# Designing a nanobody against a Bacteroidota glutathione peroxidase

The target was glutathione peroxidase from Bacteroidota: MSIYDFQIESLEGEKIDFSKYKGKKLLIVNTASECGYTPQYADLQELHENFGDQIEILGFPANNFGGQEPGSNQEIAQFCEKNYGVSFQMFAKINAIGPKQHPLYKLLKEKTGKEPNWNFCKYLVSEDGEEISFYPSSVNPGEIAEKL

The starting nanobody, numbered sequentially along its chain: QVQLVESGGGLVQAGGSLRLSCAVSGRTNYVSIMGWFRQAPGKEREFVAGIRWSKGTTYVADSAKGRFTISRDNAKNSVYLQMDSLKPEDTALYYCAARYLFRRDPPSSPEAYDYWGQGTQVTVSS

A model of the two together, with the target as the first chain:
């Protein structure tokens, strides 16, 4: 199963077909609204605005870590817009780990041997989907921009 | 590396107007915010106005609100400060400054700005 075979519901309820991401790097991030790392949204937004021709940022809210994403999808959307002006693609809340782990995160774990252990972990996917790197929460988006 | 060149300073009567320009060259796609700061003799450098390069969001110091307007022209790699209703207390050396991406400091914090021009003098006579 390819990463480009997925169709995943956006934060607003639209089905997003991943086939449109062929040819661009992807940065897949599990997010939360109530985390010490939540200010990384500002860096992700700057990455989106300035490097969006090279990389697509995909945000996946998850409540798996510290209960730090308790809100509804609507509440998460309002938080992102109000506090950080987020305009990169956000998805409906998922499970990043555990028995109900979303199939995308299962695939990412299978390909890298790594799964998130906290909020704001990141997978960087090459333009053809064949190379995937995992970055822990402490790696800021600006450090990833240096690799572009 | 970004290079900044200010122009448009000069002598003007109180109540008058000036338009400052800042030409930006080099790696401009890494610029997050362009700012104008000013420094009068014996005073600390103070924030006047800033503009986000990508979105055009503006920030204006209280002392300049309603009188000064910051704008940008990304096609010409230029930032402008329109100064209206000038007062003698606006007399200062005005600096253009550039902040790179991924700084989280407030736009008014001069320590967050990575590159500075040499400044252009504005003198407002009473």
């Amino acid at each position: 199963m390819s990463i480009y075979d997925f169709q995943i519901e956006s934060l607003e309820g639209e089905k997003i077909d991943f086939s449109k991401y062929k040819g661009k790097k992807l940065l897949i991030v599990n997010t939360a609204s109530e985390c010490g790392y939540t200010p990384q949204y500002a860096d992700l937004q700057e990455l989106h605005e300035n490097f969006g021709d090279q990389i697509e940022i995909l945000g996946f809210p998850a409540n798996n870590f510290g209960g730090q994403e308790p809100g509804s999808n609507q509440e998460i959307a309002q938080f992102c817009e109000k506090n950080y002006g987020v305009s990169f693609q956000m998805f409906a809340k998922i499970n990043a780990i555990g028995p109900k782990q979303h199939p995308l995160y299962k695939l990412l774990k299978e390909k890298t041997g790594k799964e998130p252990n906290w909020n704001f972990c990141k997978y960087l996917v090459s333009e053809d989907g064949e190379e995937i790197s995992f970055y822990p929460s402490s790696v800021n988006p600006g450090e990833i921009a240096e690799k572009l | 590396q970004v290079q900044l060149v200010e122009s448009g300073g000069g002598l003007v009567q109180a109540g008058g107007s000036l338009r400052l320009s800042c030409a930006v060259s080099g790696r401009t796609n890494y610029v997050s915010i362009m700012g104008w700061f000013r420094q009068a003799p014996g005073k600390e450098r103070e924030f006047v106005a800033g503009i986000r390069w990508s979105k055009g969001t503006t920030y204006v110091a209280d002392s300049a609100k309603g009188r000064f307007t910051i704008s940008r022209d990304n096609a010409k790699n230029s930032v402008y400060l329109q100064m209206d209703s000038l007062k003698p207390e606006d007399t200062a050396l005005y600096y253009c400054a550039a902040r790179y991406l991924f700084r989280r400091d407030p736009p008014s914090s001069p320590e967050a700005y990575d590159y500075w021009g040499q400044g252009t003098q504005v003198t407002v006579s009473s």

All structures and outcomes here were computed rather than measured, with each effect resting on how a predicted interface was rated.

## Step 1: L101I and F102Y

With L101I and F102Y in CDR3, the design ranked far below the start. The binder's L101 had rested against target E46, N50 and F51, while F102 lay among target D43, E46, L47, G142 and A145. The variant could not be placed reliably, so neither an earlier branch nor an added hydroxyl could be singled out as the cause.

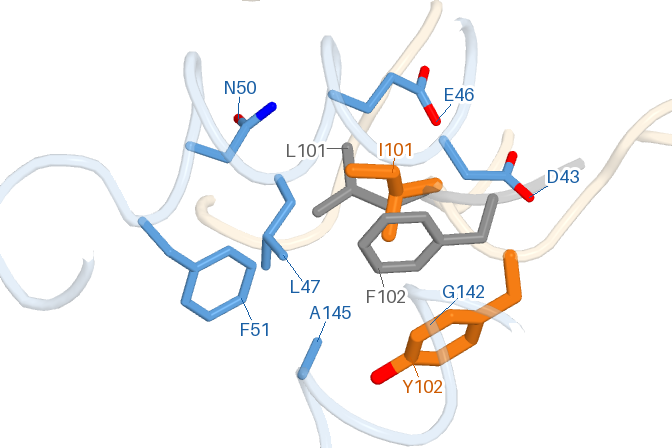
L101I and F102Y laid onto the earlier pose near target E46, L47 and F51, with old side chains gray, new ones orange and target residues blue. Throughout, dashed lines are the polar contacts of just the one model drawn; the text goes by what most predictions agree on, which may be fewer bonds.

## Step 2: N29R and Y30F

Predicted affinity rose with N29R and Y30F in CDR1, and both were kept. N29 had only grazed target N50. R29 hydrogen-bonded with it, lay against target F51 and formed a salt bridge to target D53. Without its hydroxyl, the ring at 30 reached beyond F51 to target A145 and E146.

The binder's R27 also gained a salt bridge to E146, and V31 a backbone hydrogen bond to N50, although R104 lost its bond to target N140. Together, the changes seemed to seat CDR1 more closely on an acidic surface.

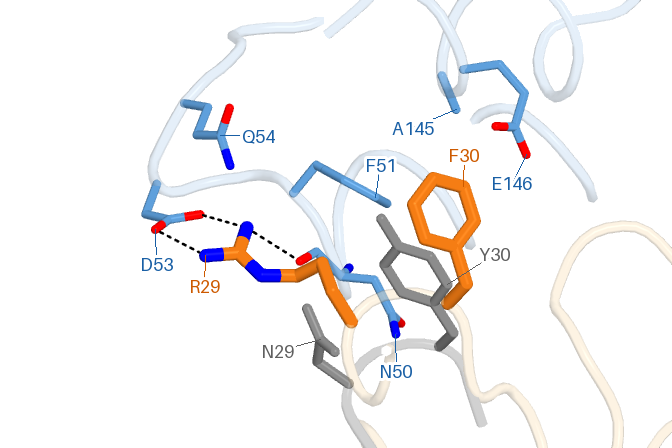
N29R and Y30F beside target N50, F51, D53, A145 and E146.

## Step 3: R27N and R29M

R27N and R29M in CDR1 sent computed binding sharply down. No dependable pose emerged, but neutral side chains could not have preserved the arginines' salt bridges to target E146 and D53, a likely reason for the drop.

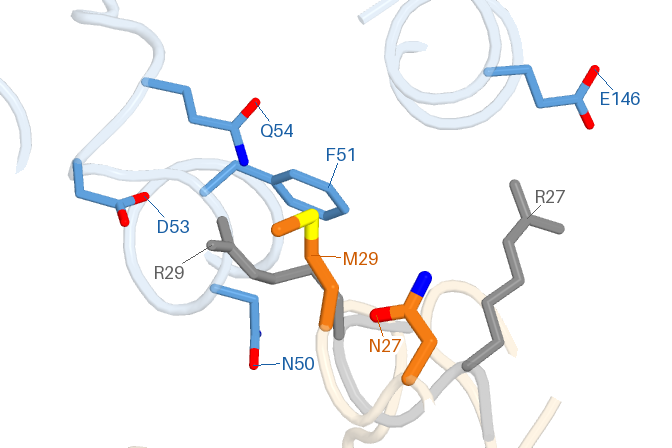
R27N and R29M near target N50, D53 and E146.

## Step 4: R52K and S54A

The modelled interface improved with R52K and S54A in CDR2, making this the best design so far. R52 had paired with target E46, whereas K52 paired with target E49, and the binder's K55 lost its own salt bridge there. A54 gave up serine's hydrogen bond to E49 but nestled against both E49 and target N50. The closer fit may have outweighed the lost polar contacts.

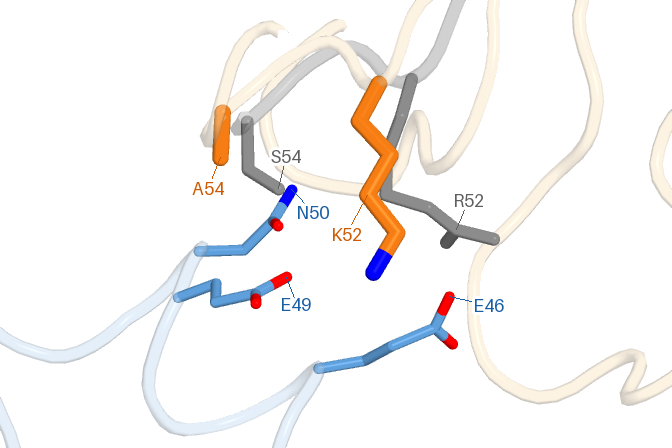
R52K and S54A next to target E46, E49 and N50.

## Step 5: W53V and K55R

Combining W53V and K55R in CDR2 lowered the ranking. R55 added a salt bridge to target E49, but the binder's A54 slipped off target N50. Neither side chain at 53 made lasting contact with the target, so any benefit from tryptophan was probably indirect, perhaps through the loop's shape.

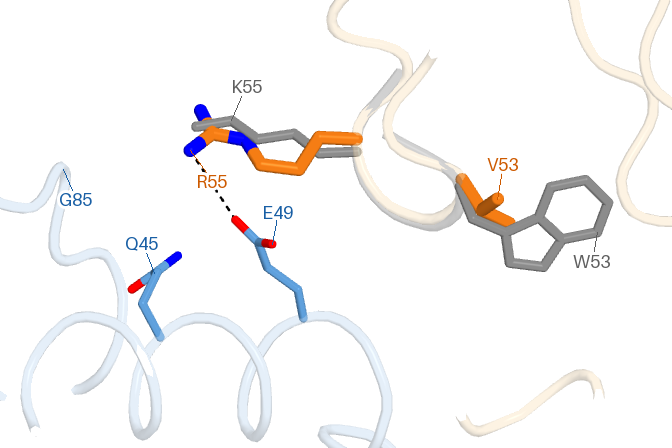
W53V and K55R with target Q45 and E49.

## Step 6: M34V and Y100K

M34V in CDR1 and Y100K in CDR3 were computed to be favorable, and the pair joined the best design so far. Neither position touched the target consistently, before or after. The binder's F102 did settle more firmly against target E46 and L47. Altered loop support or extra positive charge might have helped, but the contacts left the cause open.

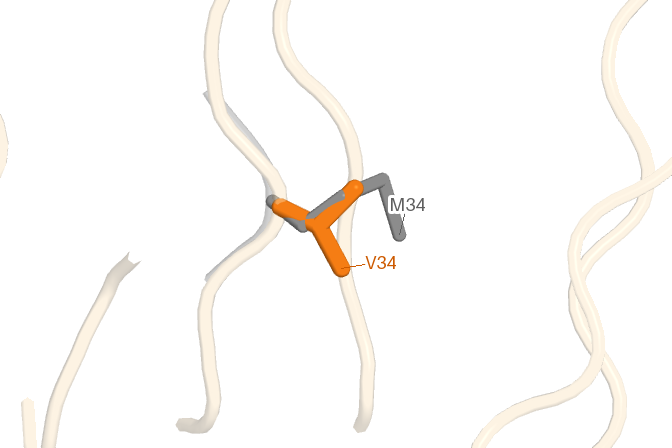
M34V, with no target residue close enough to be drawn.

## Step 7: R27K and R104I

Predicted affinity fell steeply with R27K in CDR1 and R104I in CDR3. K27 kept the charge but not the salt bridge to target E146, possibly because lysine has less reach. I104 lost both arginine's bridge to target D43 and its contact with target P39. Both ends of the interface had lost an anchor.

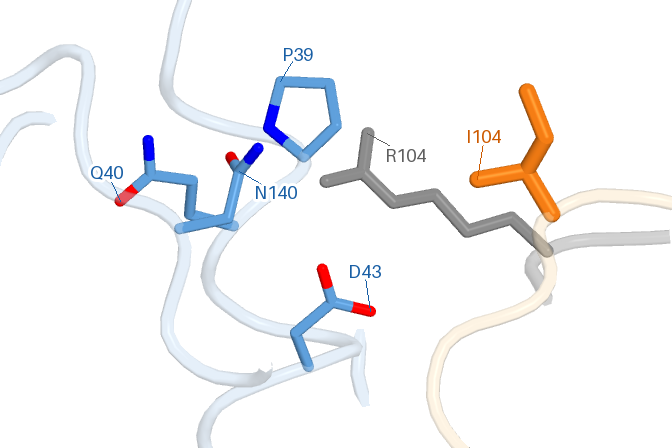
R104I near target P39, D43 and N140.

## Step 8: K52N and W53V

The design carrying K52N and W53V in CDR2 ranked much lower. Short, neutral N52 could not replace lysine's salt bridge to target E49, and position 53 again stayed out of contact. The disruption spread to CDR1, where R29 and V31 lost backbone hydrogen bonds to target N50 and S32 lost its bond to target E46. W53V had been part of a smaller drop in step 5, suggesting that K52 mattered.

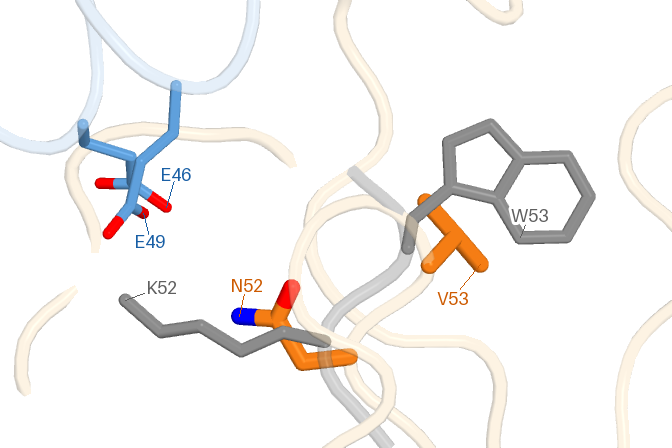
K52N and W53V with target E46 and E49.

## Step 9: R27S and F102I

R27S in CDR1 and F102I in CDR3 were computed to be strongly unfavorable. The pose became uncertain, leaving only an inference. Serine could not form arginine's salt bridge to target E146, and isoleucine lacked the broad ring that had spanned target L47, G142 and A145.

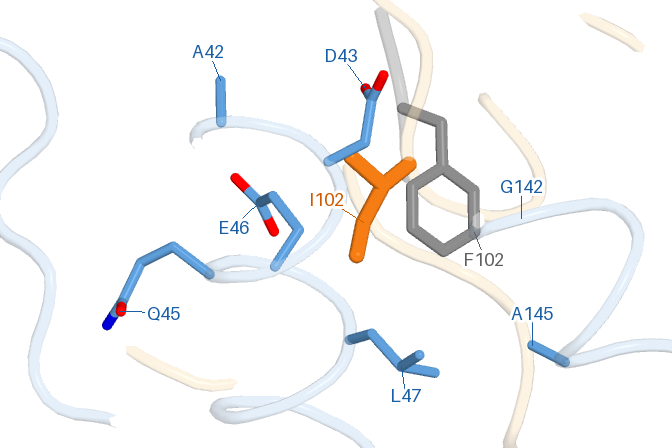
F102I among target D43, E46, L47, G142 and A145.

## Step 10: R29H and R104Y

Computed binding went down with R29H in CDR1 and R104Y in CDR3. H29 retained the backbone hydrogen bond to target N50 and the contact with target F51, but lost the bridge to target D53. Y104 traded its salt bridge with target D43 for hydrogen bonds to D43 and the backbone of target A42, while the binder's F102 drew away from target L47. Neutral hydrogen bonds apparently did not make up for the lost charge pairs.

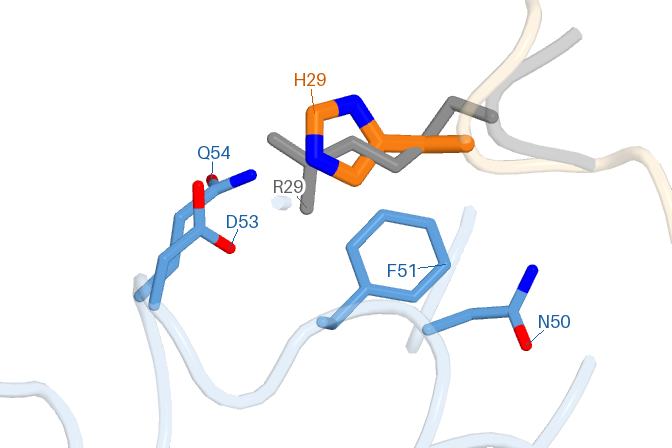
R29H beside target N50, F51 and D53.

## Step 11: R29S and A54R

The modelled interface deteriorated badly with R29S in CDR1 and A54R in CDR2. S29 merely brushed target F51, giving up arginine's bonds to target N50 and D53. R54 touched N50 but left target E49, finding no salt bridge despite its charge.

The binder's R27 and V31 also lost their holds on target E146 and N50. R104 recovered its bond to target N140, but CDR1 had largely come loose.

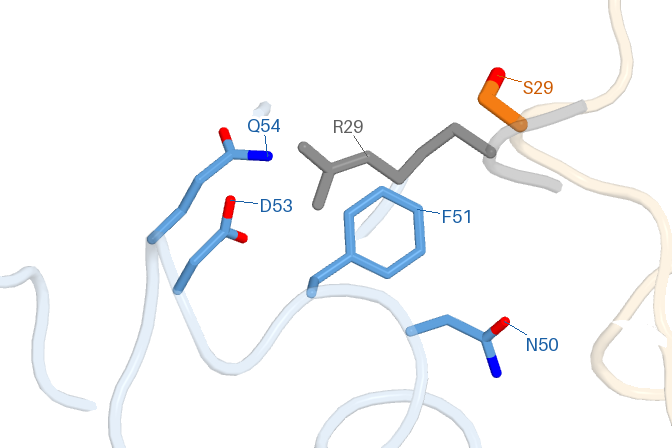
R29S beside target N50, F51 and D53.

## Step 12: A54N and F102R

A54N in CDR2 and F102R in CDR3 put the design far below the best so far, and it had no trustworthy pose. A54 had fitted against target E49 and N50, where asparagine may have been too bulky. Arginine at 102 might seem suited to target D43 and E46, but it also brought a charge toward nonpolar target L47 and A145.

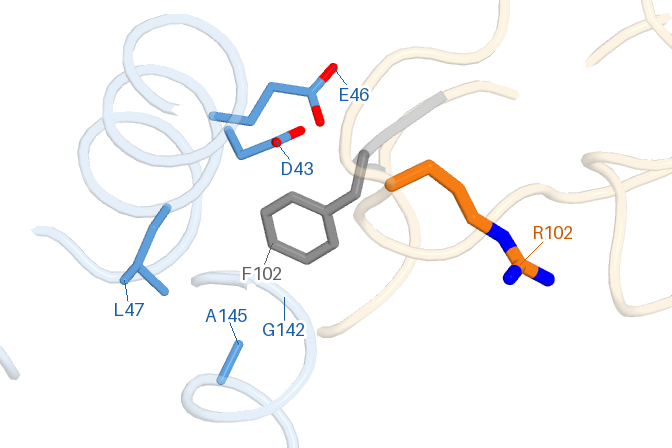
F102R among target D43, E46, L47 and A145.

## Step 13: S32R and R103F

With S32R in CDR1 and R103F in CDR3, predicted affinity dropped heavily. S32 had hydrogen-bonded to target E46, which R103 had only skimmed. A long arginine may not have fitted in serine's place, though without a reliable pose the cause remained unclear.

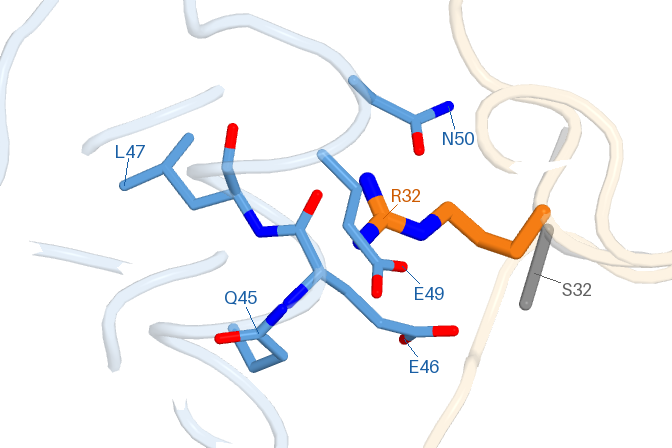
S32R laid onto the earlier pose near target E46, E49 and N50.

## Step 14: F30Y and L101I

F30Y in CDR1 and L101I in CDR3 ranked below the best design so far. Y30 still met target F51 but lost target A145 and E146, and the binder's R27 lost its bridge to E146, reversing gains from step 2. I101 kept leucine's contacts with target E46 and N50 and also reached F51, so the tyrosine hydroxyl looked the likelier problem.

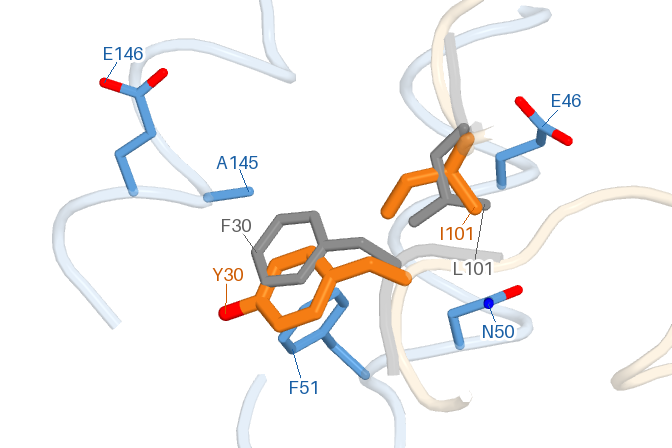
F30Y and L101I with target E46, N50, F51, A145 and E146.

## Step 15: F30Y and F102Y

Pairing F30Y in CDR1 with F102Y in CDR3 drove computed binding far down. Y30 again touched only target F51. Y102 kept most of phenylalanine's contacts but lost target L47. The drop exceeded that of step 14, which also contained F30Y, suggesting that a hydroxyl suited this partly nonpolar site poorly.

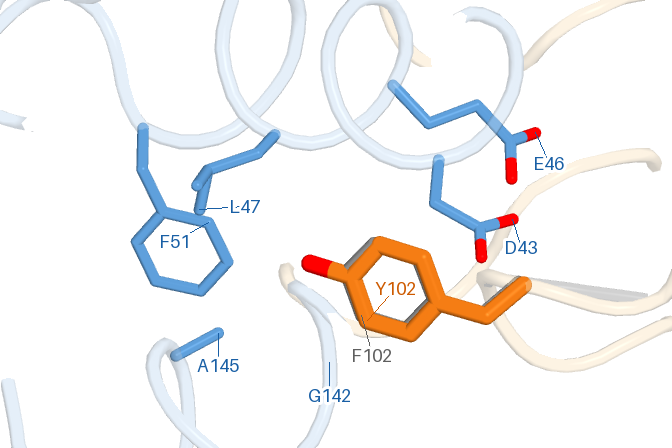
F102Y among target D43, E46, L47, G142 and A145.

## Step 16: V31I and F102L

V31I in CDR1 and F102L in CDR3 proved highly unfavorable in the prediction. I31 preserved the backbone hydrogen bond to target N50, although the binder's R29 lost its bond to that residue's backbone. L102 kept its own backbone bond to target E46 and still touched target D43 and G142, but no longer lay against E46, L47 or A145. Leucine seemed too small to fill the ring's place.

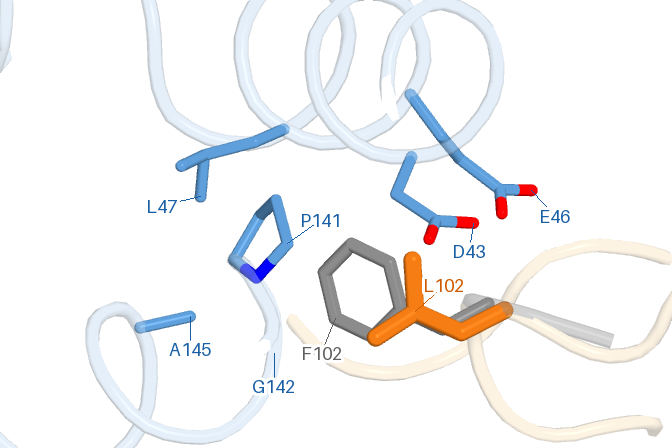
F102L among target D43, E46, L47, G142 and A145.

## The best design and what this target wants

The best design came from step 6 and carried N29R, Y30F, M34V, R52K, S54A and Y100K. It ranked far above the start, with a confidently predicted interface.

Its sequence: QVQLVESGGGLVQAGGSLRLSCAVSGRTRFVSIVGWFRQAPGKEREFVAGIKWAKGTTYVADSAKGRFTISRDNAKNSVYLQMDSLKPEDTALYYCAARKLFRRDPPSSPEAYDYWGQGTQVTVSS

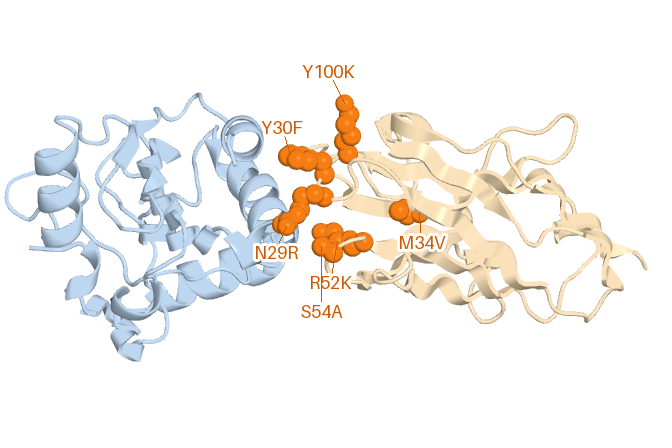
The final complex, with the target pale blue, the binder pale orange and side chains that differ from the start as orange spheres.

Because changes came in pairs, preferences at single positions remain inferences. The predictions favored a binder with nonpolar side chains on the target's helices: F102 against L47, G142 and A145, F30 against F51 and A145, and L101 against E46 and N50. Every variant that replaced F102 ranked far lower.

Around these, they favored positive side chains that reached specific target acids: R27 to E146, R29 to D53, K52 to E49 and R104 to D43. Small binder residues suited the closer contacts, with S32 bonding to E46, A54 resting on E49 and N50, and the backbone of V31 bonding to N50. V34, K100 and W53 may have helped indirectly.

On this computed evidence, avoid hydroxyls on the rings at 30 and 102, aliphatic or charged replacements for F102, larger side chains at 32 and 54, and loss of the salt bridges. Added positive charge was not enough by itself, even on this acidic surface.